Scientist: A tyrosine on a helix of acylphosphatase, our target, lies among the methionines and loops where this nanobody is modelled to sit.

The target sequence is: MEKLRMNVQGRVQGVGFRYMTKMVADQLGVTGSVRNEDDGSVSITAIAPEDIMETFIKKIKDSPSPAGRVTYVDIQEDPLLEETEQFKVIQ

The starting nanobody is: QWQLVESGGGLVQAGGSLRLSCTASGFISSIDWIGWYRQTAGNEREWVAFIIRSGTLFYADSVKGRFTISRDNAKNTVYLQMNSLKPEDTAVYYCAATRVSESGASWGQGTPVTVSS

Folding the sequences together gives this model.
């Protein structure tokens, strides 16, 4: 299981990005969370096996929202993330 | 890719109502999500409402309580019922649809909505 934090920059708020991220996560079997940040970015926590995580990251970089545009994704491992049973949209 | 055709736009006074339709060519039941975006002059497109495959509905905060999205699978059509319209709702409204398994989305041509004060 990989445990990652991501900060996603671009046109990612006001375009349905969080909800479509959850749709992708649920279809792939990724657990974690997604939230808007005050600076206009989106933060994601994700827990999944390596191959599923690779697919998830690619989907995020390509923007789950058709009106969105991702310009940069900062990815950091966080082994202290607590395992959860679902992927949640926060706020 | 889906071909999407919007209709139902027009001129309406503030407080009025319009119903937009989006008819898809293809199997609407295979779409992971379908919904509406809008674009005001000088801005990028913003989301309005959408339906995912399970039937769950999502709305932008600016339209909650005034707009209702619905789907008729037999007609391959998604509707946006817009009530209590405000001048701020003036935009070109676009239908969009996609599947998780595909890159990108299909977009309609847009249907203009003008709400006069």
């Amino acid at each position: 299981m990989e445990k990652l934090r991501m900060n996603v920059q671009g046109r990612v708020q006001g375009v349905g990005f969080r909800y479509m991220t959850k749709m992708v996560a649920d279809q792939l079997g990724v657990t974690g969370s997604v939230r808007n940040e005050d600076d206009g970015s989106v933060s994601i926590t994700a827990i999944a096996p390596e191959d599923i995580m690779e697919t998830f990251i690619k989907k995020i970089k390509d923007s789950p929202s058709p009106a969105g545009r991702v310009t940069y994704v900062d990815i950091q491992e966080d082994p202290l993330l607590e395992e959860t049973e679902q992927f949640k949209v926060i706020q | 890719q889906w071909q999407l055709v919007e209709s139902g736009g027009g001129l309406v006074q503030a407080g009025g109502s319009l119903r937009l339709s989006c008819t898809a060519s293809g199997f609407i039941s295979s779409i992971d999500w379908i919904g509406w975006y809008r674009q005001t002059a000088g801005n990028e497109r913003e989301w309005v409402a959408f339906i995912i495959r399970s039937g769950t509905l999502f709305y932008a905060d600016s339209v909650k309580g005034r707009f209702t999205i619905s789907r008729d699978n037999a007609k391959n059509t998604v509707y946006l019922q817009m009530n209590s319209l405000k001048p701020e709702d003036t935009a070109v409204y676009y239908c969009a649809a996609t599947r998780v398994s595909e890159s990108g989305a299909s977009w309609g041509q847009g249907t203009p909505v003008t709400v006069s004060s």

How do they meet?

Colleague: Every structure and outcome here is a computed prediction, with nothing measured experimentally. Numbering runs sequentially along each chain, without an antibody scheme. The binder's CDR1 and CDR2 loops face the target helix bearing Tyr19, Met20, Met23 and Gln27. Its framework meets the target's strand residue Arg11 and two loops, Gly14 to Gly16 and Ser65 to Ala67. Each design mutates the parent, meaning the best design so far.

Scientist: What does Phe50→Pro do in the binder's CDR2?

Colleague: It is predicted to bind more weakly. Phe50 rests against the target's Tyr19 and Met20, whereas the proline design has no reliable placement. Proline restricts the backbone and lacks an amide hydrogen, so it may distort this segment.

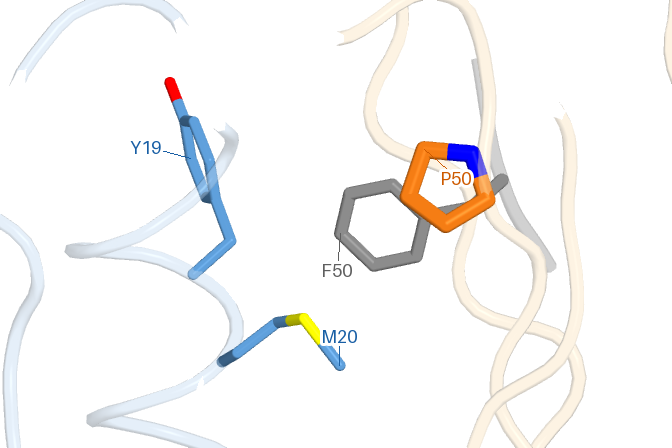
Phe50→Pro is shown with the old side chain in gray, the new one in orange, and target Tyr19 and Met20 in blue. Only one of the repeated predictions is pictured each time, with dashes for its possible hydrogen bonds; the text follows the consensus of the predictions, so the two can differ.

Scientist: And Trp33→Phe, in CDR1?

Colleague: That is predicted to be neutral, so the parent stays. The smaller ring keeps tryptophan's contacts with target Met20 and Met23 but loses Pro66, suggesting that covering the methionines matters more.

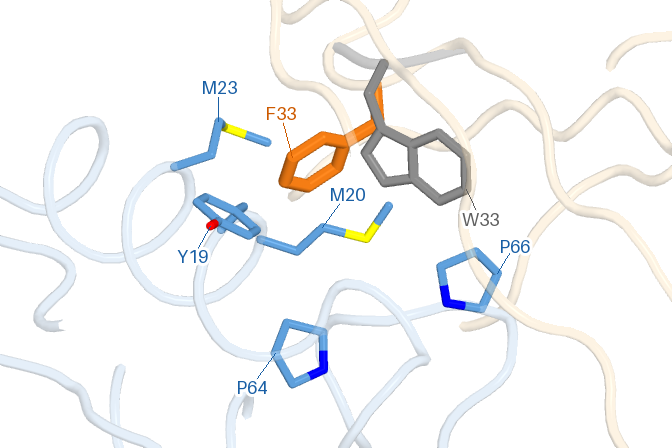
Trp33→Phe appears with target Tyr19, Met20, Met23, Pro64 and Pro66.

Scientist: What about Val100→Asn, in CDR3?

Colleague: It underperforms in silico. Valine has no consistent target contact, and the asparagine design cannot be placed with confidence, so the contacts leave this unexplained.

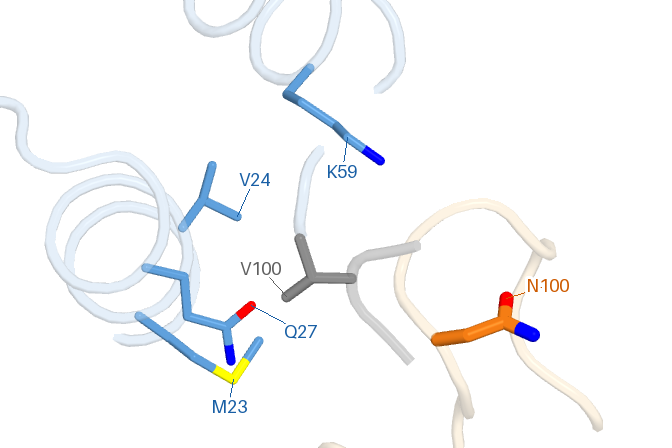
Val100→Asn is overlaid on the parent's pose, with target Met23, Val24, Gln27 and Lys59.

Scientist: How does Val100→Leu fare?

Colleague: Predicted binding is about unchanged, and valine stays. The longer leucine reaches the target's Met23, Val24 and Gln27, and gains a backbone hydrogen bond with target Lys59. Extra contacts do not necessarily improve a design.

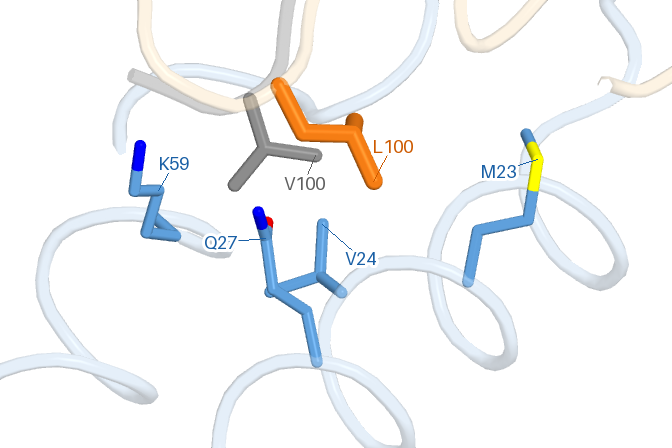
Val100→Leu is drawn with target Met23, Val24, Gln27 and Lys59.

Scientist: What happens with Ile52→Phe, in CDR2?

Colleague: This design is predicted to bind more tightly and becomes the parent. Isoleucine touches only Met23 on the target, while phenylalanine spans Met20 and Met23, and the binder's Phe50 gains contact with target Gly16. Flexible, sulfur-containing methionines pack well against aromatic rings, which plausibly explains the gain.

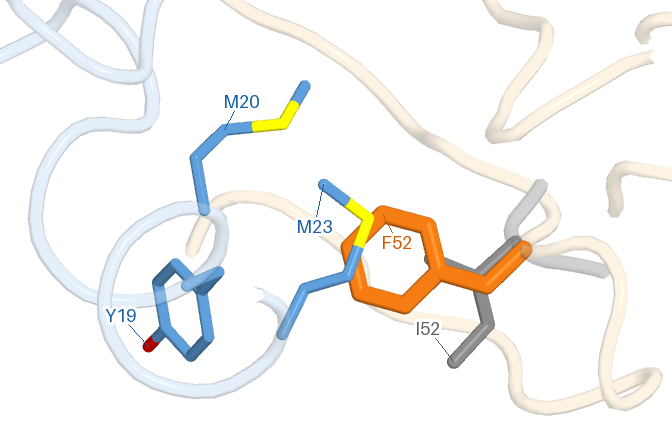
Ile52→Phe is shown with target Tyr19, Met20 and Met23.

Scientist: And Ala105→Ile, in CDR3?

Colleague: It is expected to be a much weaker binder. Alanine's methyl group lies against target Pro66, and with isoleucine no dependable arrangement emerges. There is probably too little room for a branched side chain.

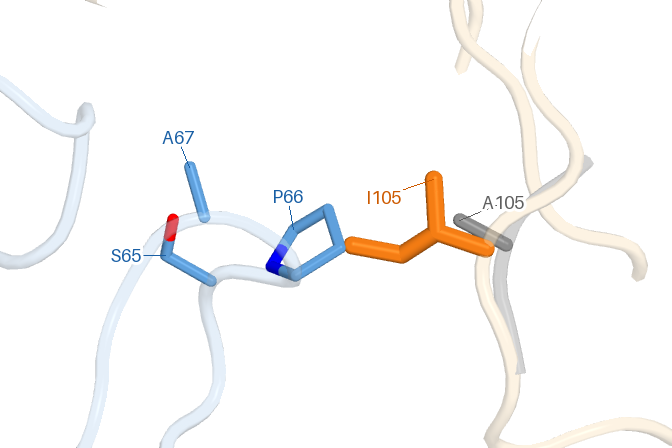
Ala105→Ile is overlaid on the parent's pose, with target Ser65, Pro66 and Ala67.

Scientist: What does Phe50→Arg do?

Colleague: The predicted effect is strongly negative. In this parent, Phe50 contacts the target's Gly16 and Met20, while the arginine design has no settled position. A long, charged side chain is likely hard to bury against that largely nonpolar surface.

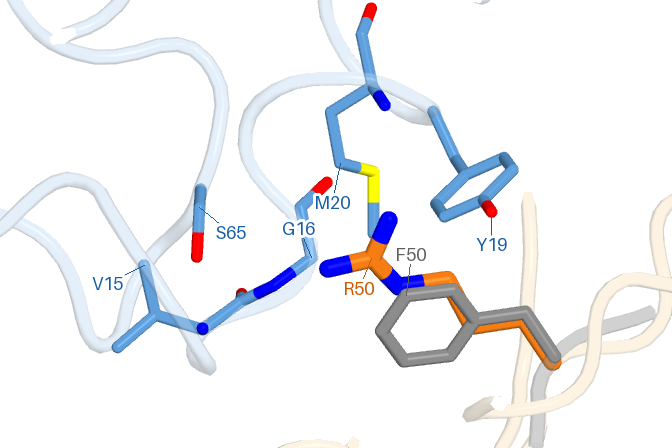
Phe50→Arg is overlaid on the parent's pose, with target Val15, Gly16, Tyr19, Met20 and Ser65.

Scientist: And Phe50→Leu?

Colleague: It roughly matches the parent in silico and is not adopted. Leucine keeps target Met20 but loses Gly16. The binder's Tyr37 also loses its packing against target Val15 and its hydrogen bonds to the Val15 backbone and Ser65. Since the design holds level anyway, an aromatic ring at position 50 seems dispensable.

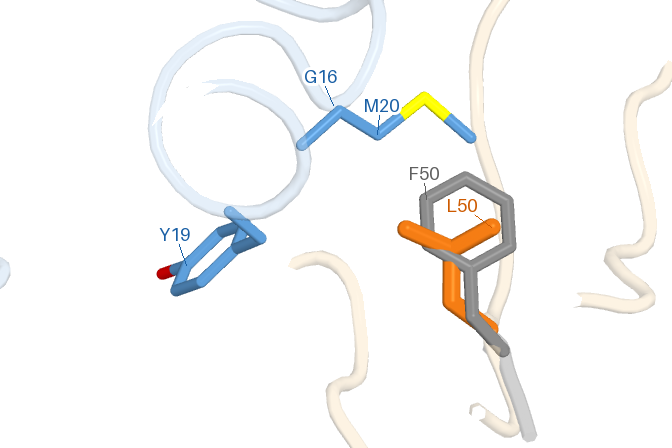
Phe50→Leu appears with target Gly16, Tyr19 and Met20.

Scientist: How about Phe50→Trp?

Colleague: That design is predicted to bind far more weakly. Phenylalanine's fit against target Gly16 and Met20 gives way to an uncertain complex. Tryptophan's double ring may simply exceed the available space.

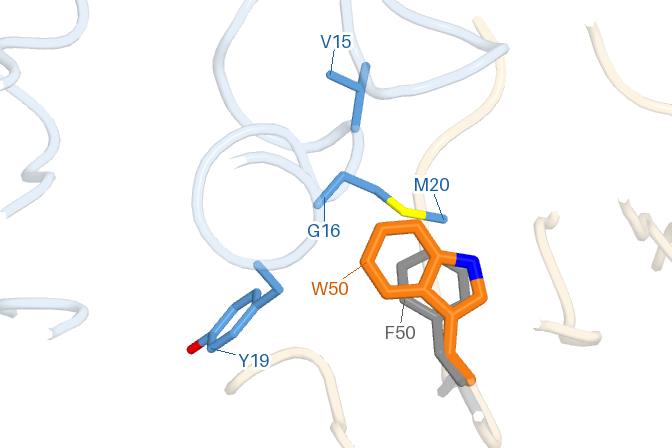
Phe50→Trp is drawn with target Val15, Gly16, Tyr19 and Met20.

Scientist: What comes of Phe50→Asp?

Colleague: It is predicted to be deleterious. Aspartate retains target Met20 but not Gly16. Elsewhere, binder Trp33 trades target Pro66 for Val24, binder Val100 gains contact with target Gln27 and a backbone hydrogen bond with Lys59, and binder Tyr37 loses its packing and hydrogen bond with target Val15. The cost may come from stripping water off a charged group.

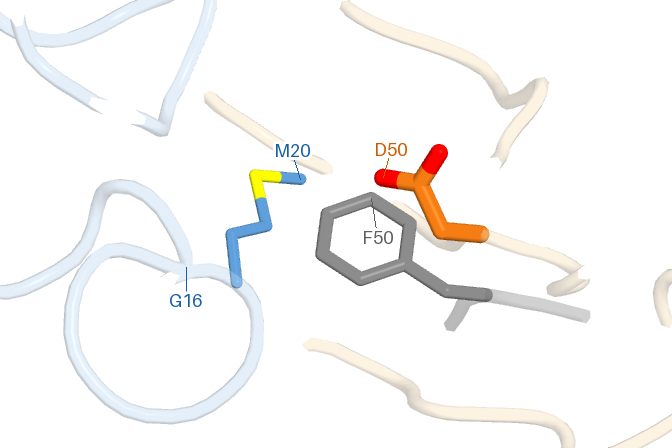
Phe50→Asp is shown with target Gly16 and Met20.

Scientist: And Phe50→Asn?

Colleague: The predicted effect is neutral, so phenylalanine stays. Asparagine loses target Gly16 and only grazes Met20. Again binder Trp33 shifts from target Pro66 to Val24 and binder Tyr37 lets go of target Val15, while binder Val100 reaches target Val24 and Gln27. Asparagine resembles aspartate in size and rearranges the contacts similarly, which points to charge as aspartate's problem.

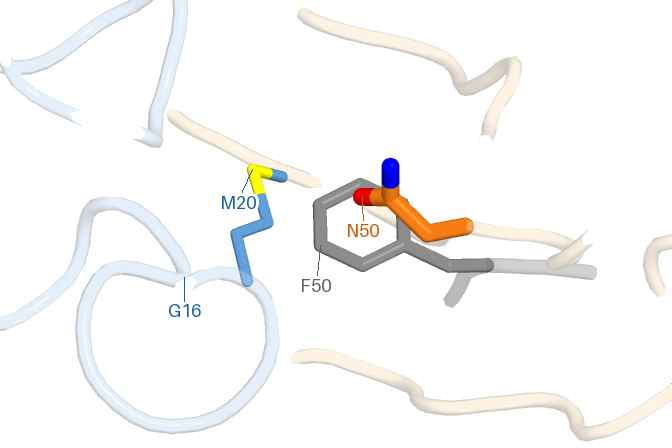
Phe50→Asn appears with target Gly16 and Met20.

Scientist: What about Phe50→Tyr?

Colleague: It underperforms the parent in silico. Just one hydroxyl is added to the ring that meets target Gly16 and Met20, yet the binder's placement becomes unreliable. Like the tryptophan result, this suggests little space beyond phenylalanine.

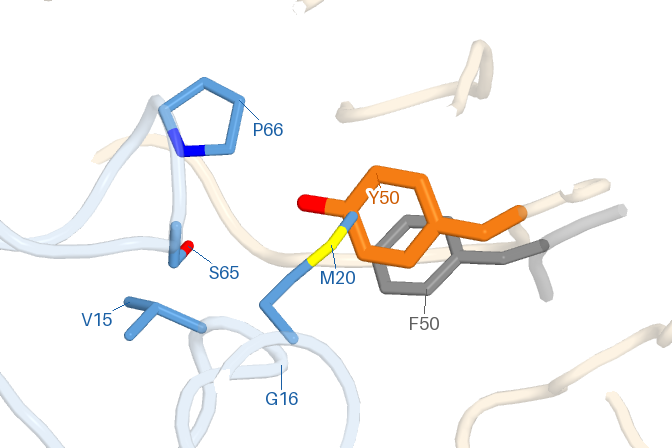
Phe50→Tyr is drawn with target Val15, Gly16, Met20, Ser65 and Pro66.

Scientist: How does Phe58→Ile, in CDR2, fare?

Colleague: It is predicted to be beneficial and is carried forward. Both residues lean on the target's Tyr19, so the contacts alone do not explain the gain. A more compact aliphatic group may fit that ring more comfortably.

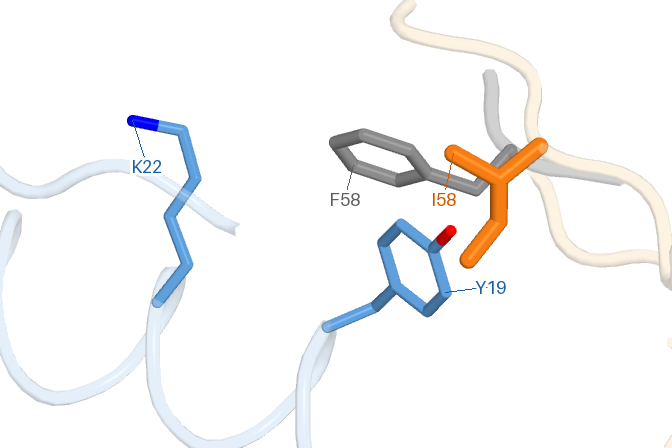
Phe58→Ile is shown with target Tyr19 and Lys22.

Scientist: And Ile31→Leu, in CDR1?

Colleague: This design outperforms the parent in silico and replaces it. Neither residue steadily touches the target, so any explanation is indirect. Moving the side chain's branch point might help the loop present the binder's Asp32 and Trp33.

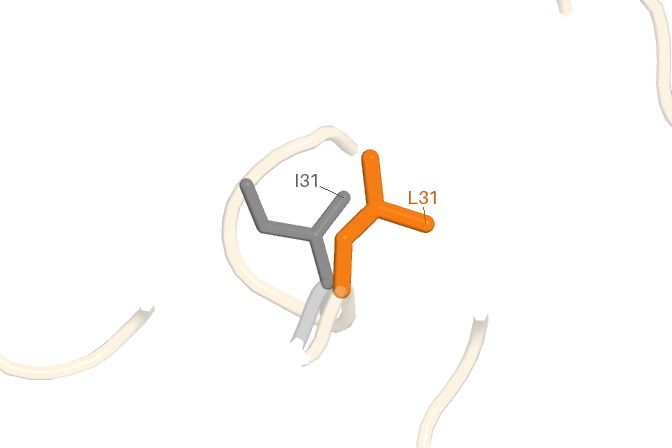
Ile31→Leu is shown with no target residue near enough to draw.

Scientist: What does Asp32→Leu do next door?

Colleague: It is expected to bind about as well, and aspartate stays. Aspartate contacts target Met23 and hydrogen bonds to Gln27, whereas leucine merely brushes both. Binder Phe50 picks up target Gly16, a contact that comes and goes between designs. The hydrogen bond appears not to be essential.

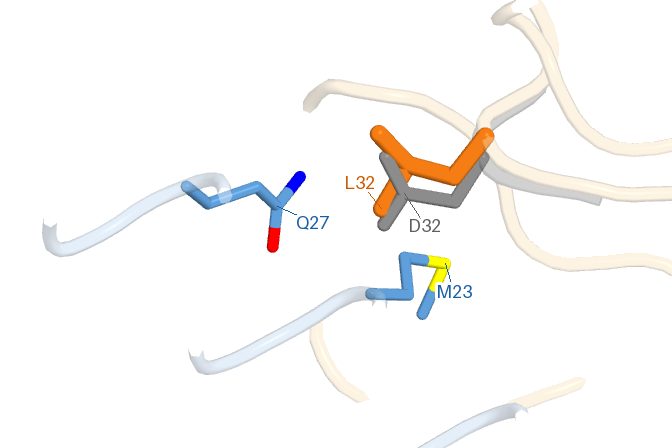
Asp32→Leu appears with target Met23 and Gln27.

Scientist: What about Ile58→Asp?

Colleague: It is predicted to be strongly deleterious. Isoleucine lies against target Tyr19, but the aspartate design yields no trustworthy complex. A carboxylate is probably a poor substitute for hydrocarbon against that aromatic ring.

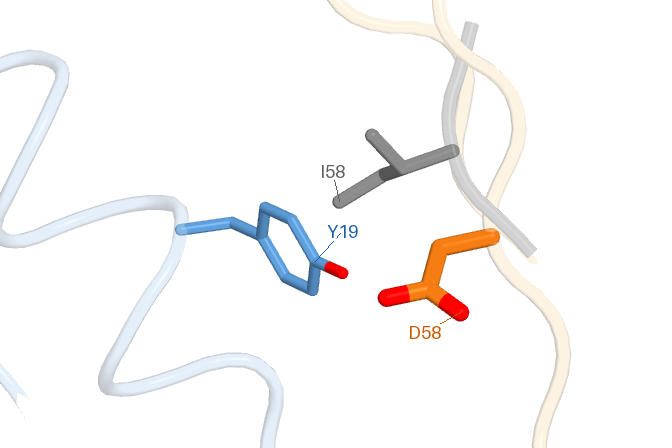
Ile58→Asp is drawn with target Tyr19.

Scientist: And Ile58→Val?

Colleague: This is expected to be a stronger binder, and it becomes the parent. Valine keeps the contact with target Tyr19 using one carbon fewer, and binder Phe50 regains target Gly16. The smaller hydrophobic group may let this face settle closer.

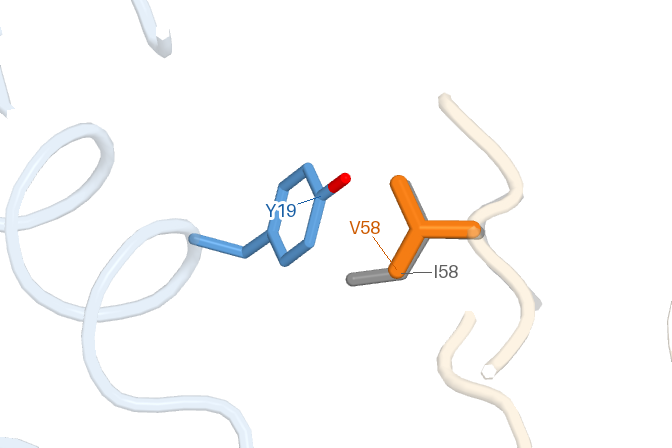
Ile58→Val is shown with target Tyr19.

Scientist: What happens with Val58→Phe?

Colleague: The predicted effect is large and negative. The restored phenylalanine touches target Tyr19 just as valine does, so the difference presumably lies in fit. That agrees with the predicted order here, valine ahead of isoleucine ahead of phenylalanine.

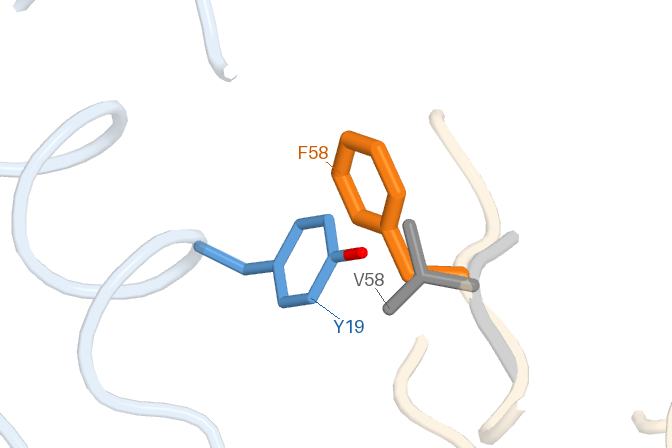
Val58→Phe appears with target Tyr19.

Scientist: How does Trp33→Lys fare?

Colleague: It is predicted to bind much more weakly. Tryptophan covers the target's Met20, Met23 and Pro66, while the lysine design finds no convincing position. Phenylalanine is tolerated here in an earlier parent, so this patch likely needs a broad nonpolar surface that slender, charged lysine cannot supply.

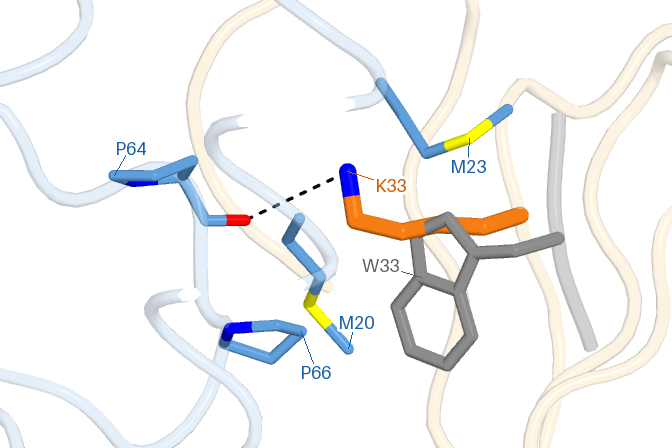
Trp33→Lys is drawn with target Met20, Met23, Pro64 and Pro66.

Scientist: Which design is best overall?

Colleague: The one carrying Ile31→Leu + Ile52→Phe + Phe58→Val. It is predicted to bind far more tightly than the start, with a confidently modelled interface.

Its sequence is: QWQLVESGGGLVQAGGSLRLSCTASGFISSLDWIGWYRQTAGNEREWVAFIFRSGTLVYADSVKGRFTISRDNAKNTVYLQMNSLKPEDTAVYYCAATRVSESGASWGQGTPVTVSS

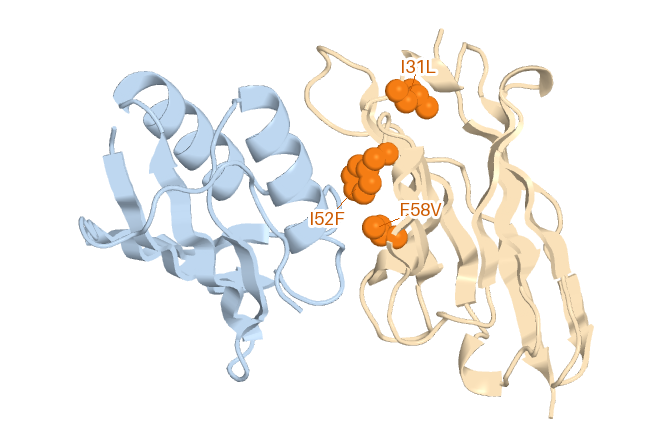
The whole final complex shows the target in pale blue, the binder in pale orange, and side chains that differ from the start as orange spheres.

Scientist: So what does this target want from a binder?

Colleague: The predictions favor nonpolar side chains sized to each spot. Aromatic rings at binder positions 33 and 52 cover the target's Met20 and Met23, and a small valine at 58 suits target Tyr19. Binder position 50 accepts phenylalanine, leucine or asparagine, and alanine at 105 fits against target Pro66. Leucine is preferred at binder position 31, away from direct contact, while leucine at 32 or 100 brings no clear gain.

The framework supplies the rest of the modelled interface, although no mutation tests it. Binder Tyr37 hydrogen bonds to target Val15 and Ser65, binder Glu44 forms a salt bridge with target Arg11, and the backbone of binder Arg45 bonds to the same arginine. Binder Trp47 pairs backbones with target Gly14 and lies along that loop, and binder Trp107 rests on target Pro66.

In the binder, the predictions argue against the charged residues tried at 33, 50 and 58, proline or anything larger than phenylalanine at 50, asparagine at 100, and extra bulk at 58 or 105.